The binder, a nanobody, covers a helical surface of a LuxR family transcriptional regulator, where positively charged side chains stand beside a strip of nonpolar ones. All structures and binding effects described here are inferred by computation, and none has been observed experimentally.

Target: MASITLSIADDHPIVLHSIKLVVERQPLLQLRHVCDSGRELLSALTREPTDLVLTDLTMPAQGGSYDGLALLRAVRAAAPRSRVIVLTAQSNVAMLTKAMQLGALALVGKSDPAKEIIRACMHVYAGATHHLSPAMRKNMEDDRSAHTRDCNLTQKELDVVRLTAMGLSLSEIAMQYRRSVSTVASQKSTAMRKLGVHSTADLIRYATENGLA

Starting nanobody: QVQLVESGGGLVQAGDSLRLSCAASGRTFLLNVMAWFRQAPGKEREFVAAIDLYVDDTYYADSVRGRFTISKDNAKNTVNLRMNSLKSEDTAIYYCAAVRLIDDDRLSPPSEYDYWGQGTQVTVSS

Folding the sequences together gives this model.
């Protein structure tokens, strides 16, 4: 019986150790690469691609620019036959949705029980293309409910909320959308009023707790 | 190609216990879930219990929770259903079912399962 080969990447040694212990309990999975950075993961996959790749998207760059999705693109380019699973503490539904659009076949939350890593691996190998762990399913459901209930945010207002919660300043948002800073500020203020929040900190907390960011 | 064979059915009295077994053969290493369903005369096939073969989670219909226990034996490629405190309402043909890929919140519909056994009769007399 052929083994299912797996690469893992996370910049926290405790997380890597936990994954190793869980994977040892599933005899069909064979851990081939254990990586503590995206650079190490890409190097390993170039030498020897694996059936599955389990990676965090929020590993800090070492000596270069980094965003959470750039690693996913690079893994897909380096190992186009590998099936990618994302293990993340991230709850930002827009980023998670984009990761799936870029080819991640599963999302597993770091708050999920460790066995959900095994379930995701086995499901993806069996052909799943949109596997979500329980925490990720809850994030997606909560986000859909928040958008479809009486928030009444326009798309432009929602964009400003999401980008603010991701850490962009009003000036950065204005530049990205080619709007005036005063227009973005008005959109933010209107969104805050519709959501019933009274500060940027409360807006960010609201967006994070409700899966908008 | 997966084949499922049930055994262990029979006639028992209310309050008794019974153990059903389901032997799986063929290409079984990719099976995600094995489950038991039952069908009483004049009724639709209903979910009883399931076990996730990847992570060993177990699931039960409300009507059997606390009385029935599902387990697996990897060495024998079998799944067992221990049925305690049997009631006349438990009288049915019990079917073993298996599937290669299923979400853990969609275990109840029979249409989700790829492979089925022939069934074994359980009759609980009062």
């Amino acid at each position: 019986m052929a083994s299912i080969t797996l690469s893992i990447a996370d910049d926290h040694p405790i997380v890597l150790h936990s994954i190793k212990l869980v994977v040892e309990r599933q005899p069909l999975l064979q851990l081939r690469h254990v990586c503590d950075s995206g650079r190490e993961l890409l190097s390993a996959l170039t030498r020897e691609p694996t059936d599955l790749v389990l990676t965090d998207l929020t590993m800090p760059a070492q000596g270069g620019s980094y965003d959470g999705l750039a690693l996913l693109r690079a893994v897909r380019a380096a190992a186009p036959r590998s099936r990618v699973i994302v293990l993340t503490a991230q709850s930002n539904v827009a980023m998670l949705t984009k990761a799936m659009q870029l080819g991640a076949l599963a999302l597993v939350g770091k708050s999920d029980p460790a066995k959900e890593i095994i379930r995701a691996c086995m499901h993806v190998y069996a052909g799943a293309t949109h596997h979500l762990s329980p925490a990720m399913r809850k994030n997606m459901e909560d986000d859909r409910s928040a958008h479809t209930r009486d928030c009444n945010l326009t798309q432009k207002e929602l964009d400003v909320v999401r980008l603010t919660a991701m850490g962009l300043s009003l000036s950065e948002i204005a530049m990205q959308y080619r709007r005036s800073v005063s227009t973005v500020a008005s959109q933010k203020s209107t969104a805050m009023r519709k959501l019933g929040v009274h500060s940027t900190a409360d807006l960010i907390r609201y967006a994070t707790e409700n899966g908008l960011a | 190609q997966v084949q499922l064979v049930e055994s262990g059915g029979g006639l028992v009295q209310a309050g008794d216990s019974l153990r059903l077994s389901c032997a799986a053969s063929g290409r079984t290493f990719l099976l995600n879930v094995m489950a038991w369903f039952r069908q009483a005369p004049g009724k639709e096939r209903e979910f009883v219990a399931a076990i996730d073969l990847y992570v060993d989670d177990t699931y039960y219909a409300d009507s059997v929770r606390g009385r029935f226990t599902i387990s697996k034996d990897n060495a024998k490629n079998t799944v067992n259903l221990r049925m305690n405190s049997l009631k006349s309402e438990d009288t049915a043909i019990y079917y073993c079912a298996a599937v290669r890929l299923i979400d853990d919140d969609r275990l109840s519909p029979p249409s989700e399962y790829d492979y089925w056994g022939q069934g074994t009769q359980v009759t609980v007399s009062s």

Numbering runs sequentially along each chain and follows no antibody scheme. At the start, the binder's CDR2 loop pairs Asp52 with target Arg119, and Asp57 with target Lys115 and Arg119, while its Val55 rests against both and against target Ile118. Each round mutates the incumbent, the best design so far.

## Round 1: Position 54

Mutating binder Tyr54 to Asn is predicted to weaken binding. The tyrosine lies against target Met122 and His123, whereas the variant cannot be placed reliably. A small amide probably cannot replace the ring's broad contact.

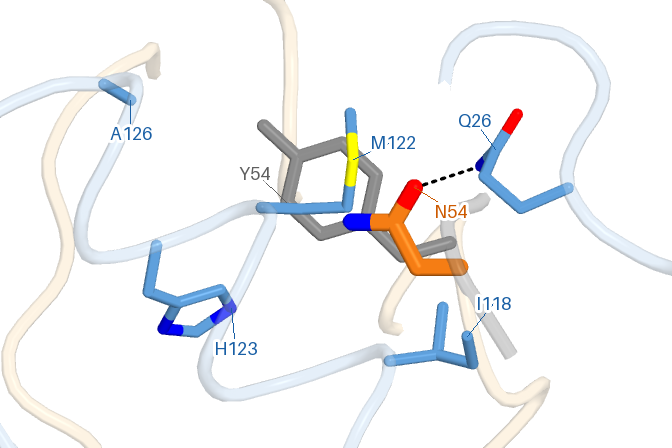
Tyr54 to Asn near target Met122 and His123, with the old side chain gray, the new one orange and target residues blue. In every panel, a dashed line is a polar contact in that particular model; the description keeps to bonds found in a majority of the models.

## Round 2: Position 101

With Leu101 to Thr in the binder's CDR3, predicted binding is much stronger, and this variant becomes the incumbent. Threonine keeps leucine's contacts with target His123 and Ala128 and adds Ala126. The binder also shifts, so that its Asn32 trades a hydrogen bond to target His123 for one to the Met122 backbone and nestles against both. A hydroxyl-bearing side chain may suit this spot better than pure hydrocarbon, though the shift could also contribute.

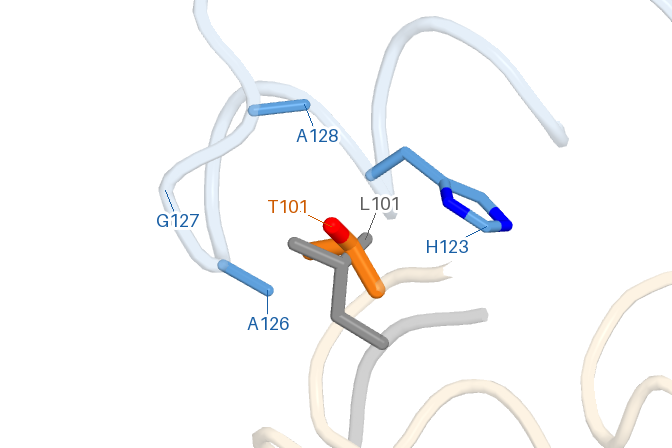
Leu101 to Thr beside target His123, Ala126 and Ala128.

## Round 3: Position 32

Binder Asn32 to Glu, in CDR1, is expected to reduce affinity sharply. Glutamate forms a salt bridge with target Arg119 and a hydrogen bond with His123, but gives up Met122, and the pose moves. A carboxylate cannot donate a hydrogen bond to a backbone carbonyl as asparagine can, which may outweigh the new charge pair.

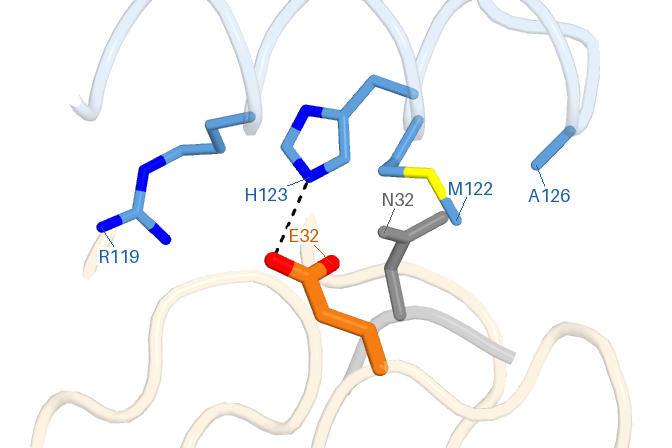
Asn32 to Glu near target Arg119, Met122 and His123.

## Round 4: Positions 30, 54 and 101

Binder Leu30 to Phe, Tyr54 to Phe and Thr101 to Ile together have a strongly negative predicted effect. Positions 30 and 101 keep their target partners, while Phe54 leaves target Leu28 for Gln26 and His123. Binder Asn32 loses its hold on target Met122. Two hydroxyls disappear, but no single mutation can be blamed.

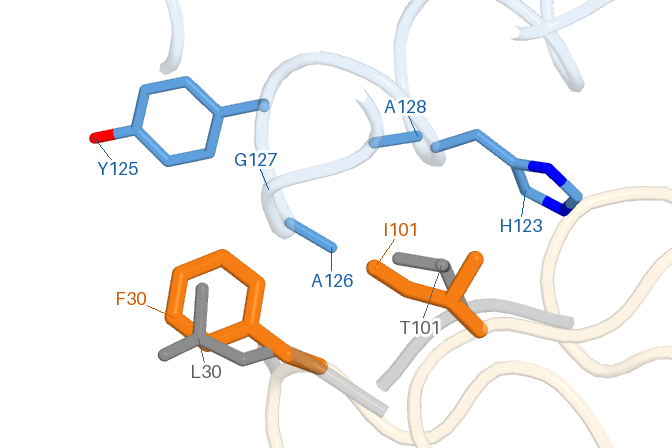
Thr101 to Ile and Leu30 to Phe near target His123, Tyr125, Ala126 and Ala128.

## Round 5: Position 104

Predicted affinity is higher with binder Asp104 to Tyr, which is carried forward. The aspartate, initially paired with target Arg137, has no lasting partner in the incumbent. Tyrosine lies against target Arg119 and His123 and hydrogen-bonds to the arginine. Its flat ring and polar tip plausibly suit these planar, polar side chains.

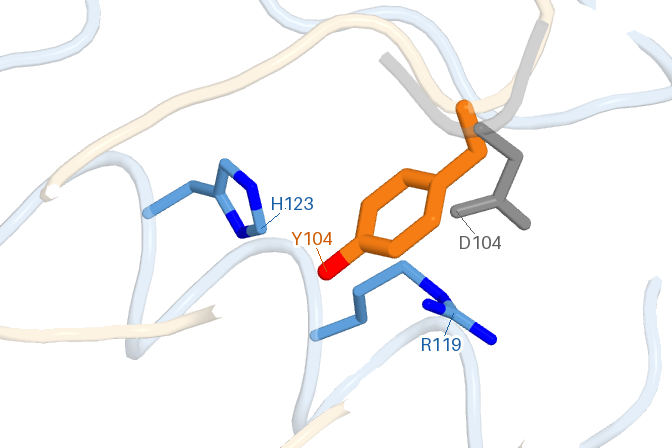
Asp104 to Tyr beside target Arg119 and His123, with the old binder laid onto the new pose.

## Round 6: Positions 32, 111 and 113

Combining binder Asn32 to Asp, Ser111 to Gly and Tyr113 to Arg is predicted to weaken binding greatly. No dependable pose emerges. In the incumbent, Asn32 bonds to target Met122, Ser111 bonds to target Glu157 and Gln187, and Tyr113 only grazes target Thr183. An acid at position 32 again accompanies a loss, although it is not isolated here.

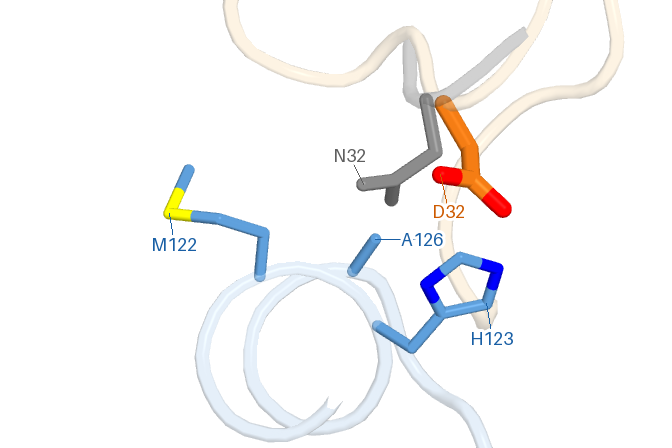
Asn32 to Asp near target Met122 and His123, with the variant laid onto the earlier design's pose.

## Round 7: Position 106

The predicted effect of binder Arg106 to Trp is negative. Arginine merely brushes target Thr154, tryptophan finds no regular partner, and the binder shifts. These sparse contacts do not explain the loss.

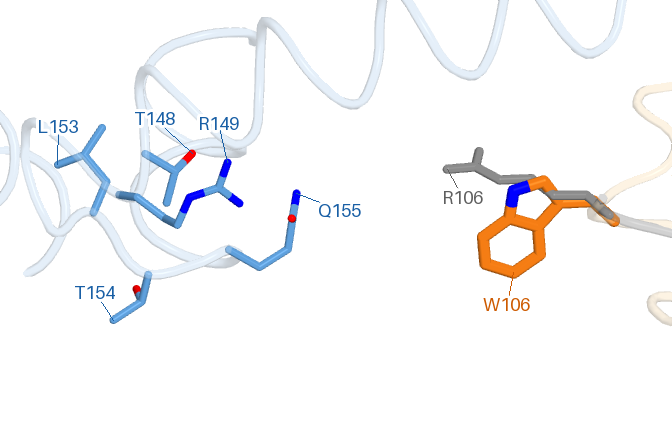
Arg106 to Trp near target Thr154 and Gln155.

## Round 8: Position 57

Binder Asp57 to Arg makes predicted binding far weaker. Salt bridges to target Lys115 and Arg119 give way to a positive charge close to Arg119, so repulsion probably compounds the lost attraction. Binder Val55 also parts from target Ile118, and binder Tyr104 loses its hydrogen bond to target Arg119.

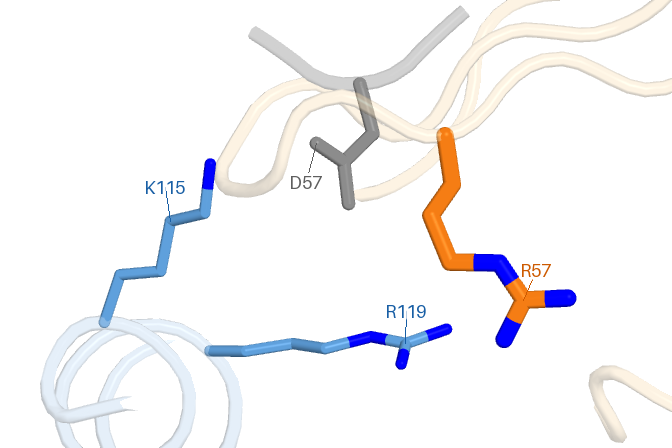
Asp57 to Arg facing target Lys115 and Arg119.

## Round 9: Positions 54, 99 and 111

Predicted affinity is much lower with binder Tyr54 to Leu, Val99 to Trp and Ser111 to Asp. The complex cannot be modelled with confidence. The mutations remove the ring on target Leu28 and Met122, add bulk near target Lys156, and replace a hydrogen-bond partner of target Glu157 with a like charge. Any of these could matter.

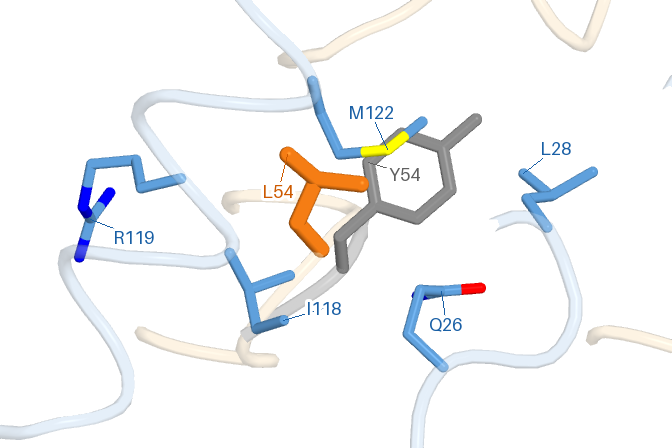
Tyr54 to Leu near target Leu28 and Met122, with the variant laid onto the earlier design's pose.

## Round 10: Position 54

On its own, binder Tyr54 to Leu is also expected to reduce affinity greatly. The pose is again uncertain, so this mutation could suffice to explain the previous round. Nonpolar character alone is apparently not enough against target Leu28 and Met122, where tyrosine's reach and shape may count.

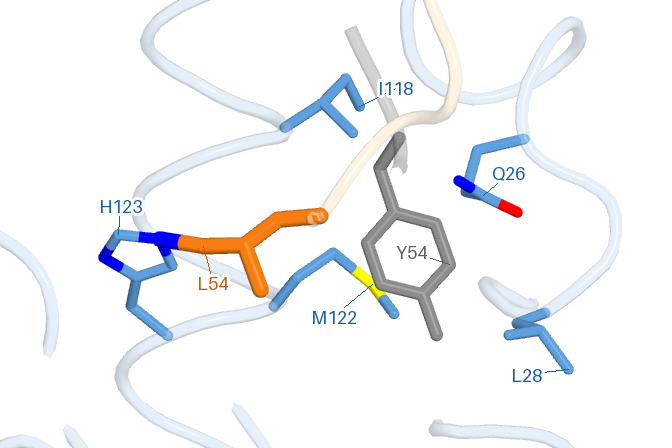
Tyr54 to Leu near target Leu28, Ile118 and Met122.

## Round 11: Positions 100, 102 and 114

Binder Arg100 to Lys, Ile102 to Gly and Asp114 to Ile jointly give far weaker predicted binding. Lysine loses arginine's hydrogen bond to the target Ala126 backbone, and isoleucine loses aspartate's salt bridge to target Arg179 and its bond to Thr183. Glycine keeps the backbone bond to target His123. The pose shifts, and the lost polar links are plausible but inseparable causes.

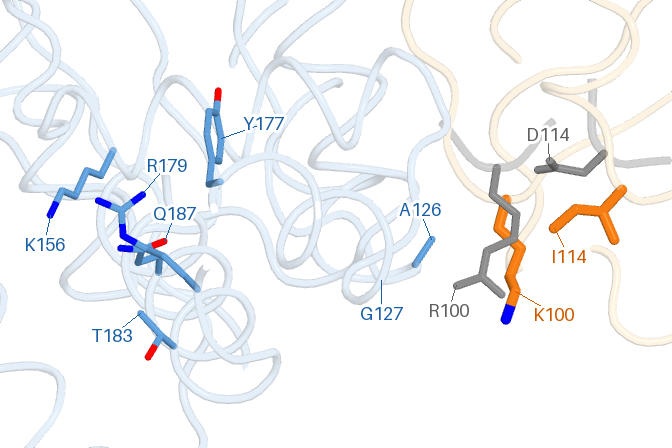
Arg100 to Lys and Asp114 to Ile near target Ala126, Arg179 and Thr183.

## Round 12: Position 100

For binder Arg100 to Tyr, the predicted effect is strongly negative. Arginine bonds to the target Ala126 backbone and leans on Arg178 despite their shared charge, whereas tyrosine only skims His123 and Ala126. Binder Tyr104 also loses its bond to target Arg119. The guanidinium group seems to reach the backbone in a way that neither tyrosine nor lysine matches.

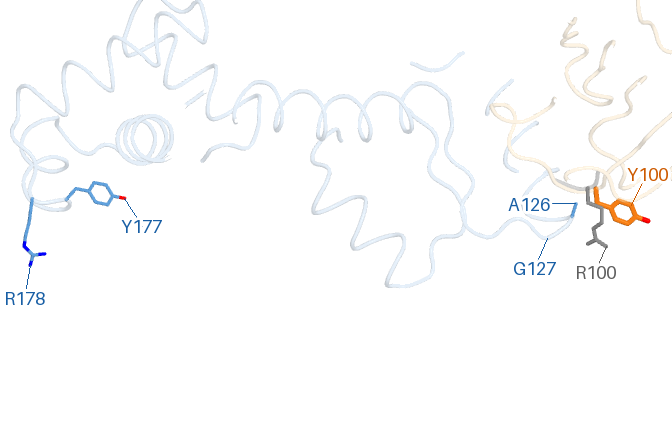
Arg100 to Tyr near target Ala126 and Arg178.

## Round 13: Positions 57, 101 and 102

Together, binder Asp57 to Gln, Thr101 to Val and Ile102 to Leu are predicted to weaken binding substantially. Glutamine offers only a hydrogen bond to target Lys115 in place of the salt bridges. Valine loses target Ala126 and a backbone bond to Lys156, and leucine loses the backbone bond to target His123. Each may contribute.

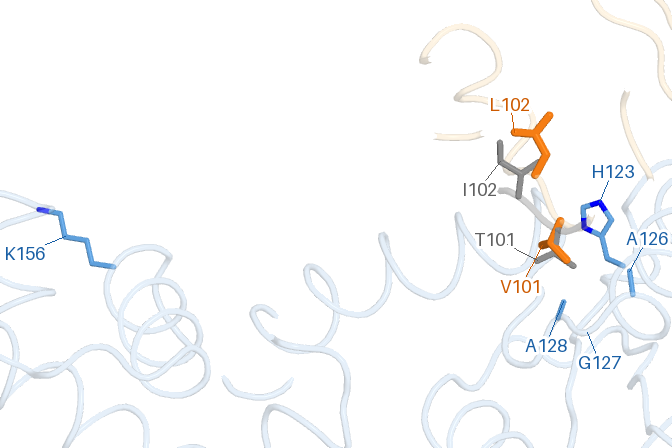
Thr101 to Val and Ile102 to Leu near target His123, Ala126 and Lys156.

## Round 14: Position 54

Binder Tyr54 to Ser leaves predicted affinity far lower. Serine still meets target Met122 but no longer reaches Leu28, and binder Tyr59 replaces Tyr104 in bonding to target Arg119. A hydroxyl without the ring appears insufficient.

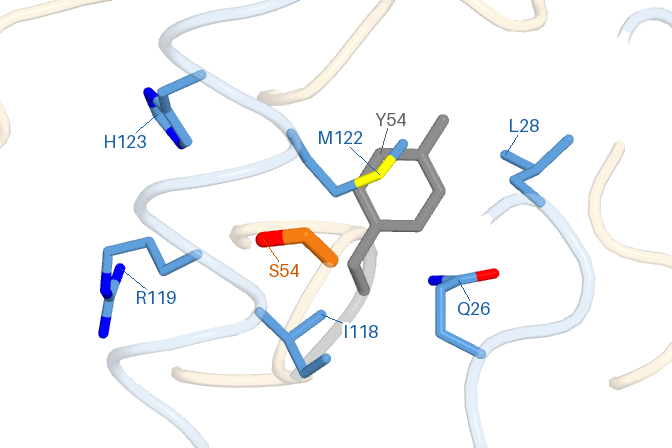
Tyr54 to Ser near target Leu28, Arg119 and Met122.

## Round 15: Position 57

Changing binder Asp57 to Tyr is expected to reduce affinity markedly. The ring lies along target Lys115 and Arg119 and its hydroxyl bonds to Glu116, but the salt bridges are gone. As with arginine and glutamine here, the missing negative charge is a likely cause.

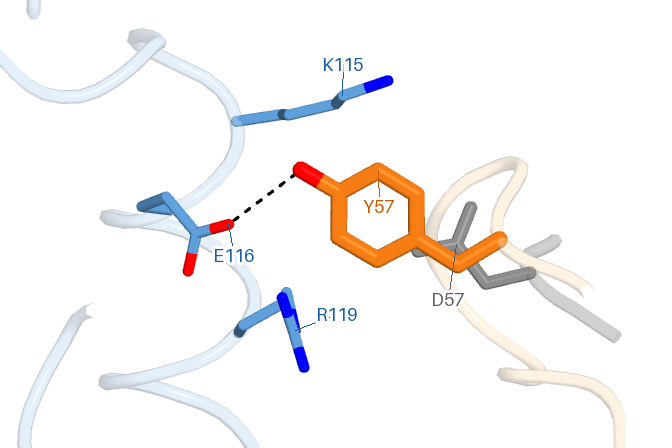
Asp57 to Tyr beside target Lys115, Glu116 and Arg119.

## Round 16: Positions 29, 101 and 115

Binder Phe29 to Thr, Thr101 to Tyr and Tyr115 to Phe are together predicted to strengthen binding, and all are kept. Tyr101 retains threonine's contacts, extends across target Gly127, Gln155 and Lys156, and hydrogen-bonds to Asp159. Binder Asp103 gains bonds to target Gln155. Thr29 gives up target Ala2 and Tyr125, while position 115 still only grazes target Arg178. The wider reach of Tyr101 is an attractive explanation, but it is not tested alone.

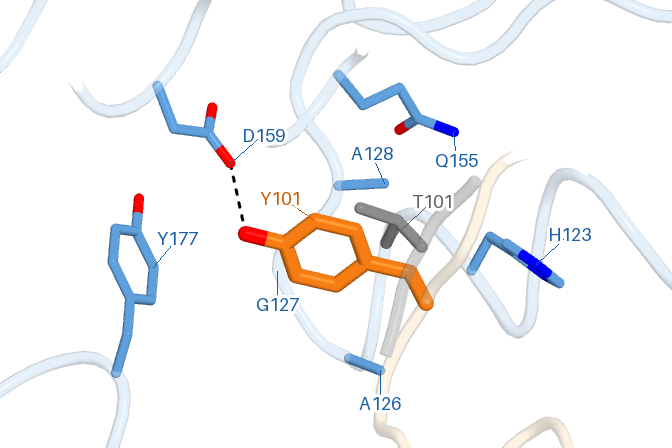
Thr101 to Tyr among target His123, Ala128, Gln155 and Asp159.

## What this target wants

The best design overall is the round 16 variant, with much stronger predicted binding than the start and a confidently modelled interface. Its net mutations are Phe29 to Thr, Leu101 to Tyr, Asp104 to Tyr and Tyr115 to Phe.

Final nanobody: QVQLVESGGGLVQAGDSLRLSCAASGRTTLLNVMAWFRQAPGKEREFVAAIDLYVDDTYYADSVRGRFTISKDNAKNTVNLRMNSLKSEDTAIYYCAAVRYIDYDRLSPPSEYDFWGQGTQVTVSS

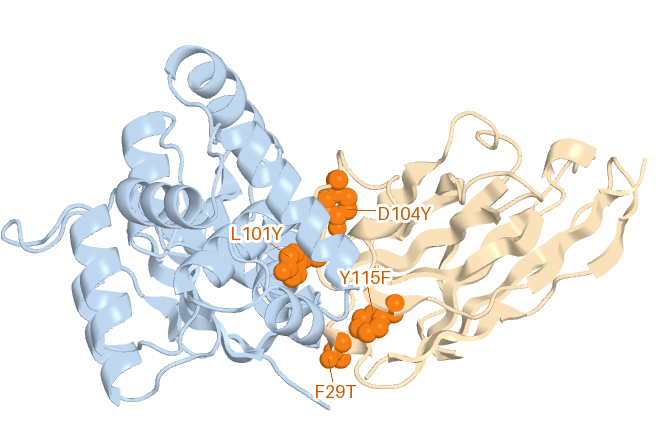
The final complex, with the target pale blue, the binder pale orange and side chains that differ from the start as orange spheres.

The predictions favor a negative charge at binder position 57, facing target Lys115 and Arg119, tyrosine at 54 over target Leu28 and Met122, and a neutral asparagine at 32 bonding to the Met122 backbone. Binder Asp52 and Val55 support this patch, though neither is varied.

In CDR3, they favor tyrosine at 104 against target Arg119 and His123, and arginine at 100 to reach the target backbone, at Tyr177 in the final model. Position 101 does best with a hydroxyl-bearing residue, either threonine or, alongside its companion mutations, a tyrosine spanning target His123 to Asp159.

The changes to avoid, by these predictions, are removing or reversing the charge at binder position 57, shrinking the ring at 54, placing an acid at 32, and swapping the arginines at 100 or 106 for aromatic residues.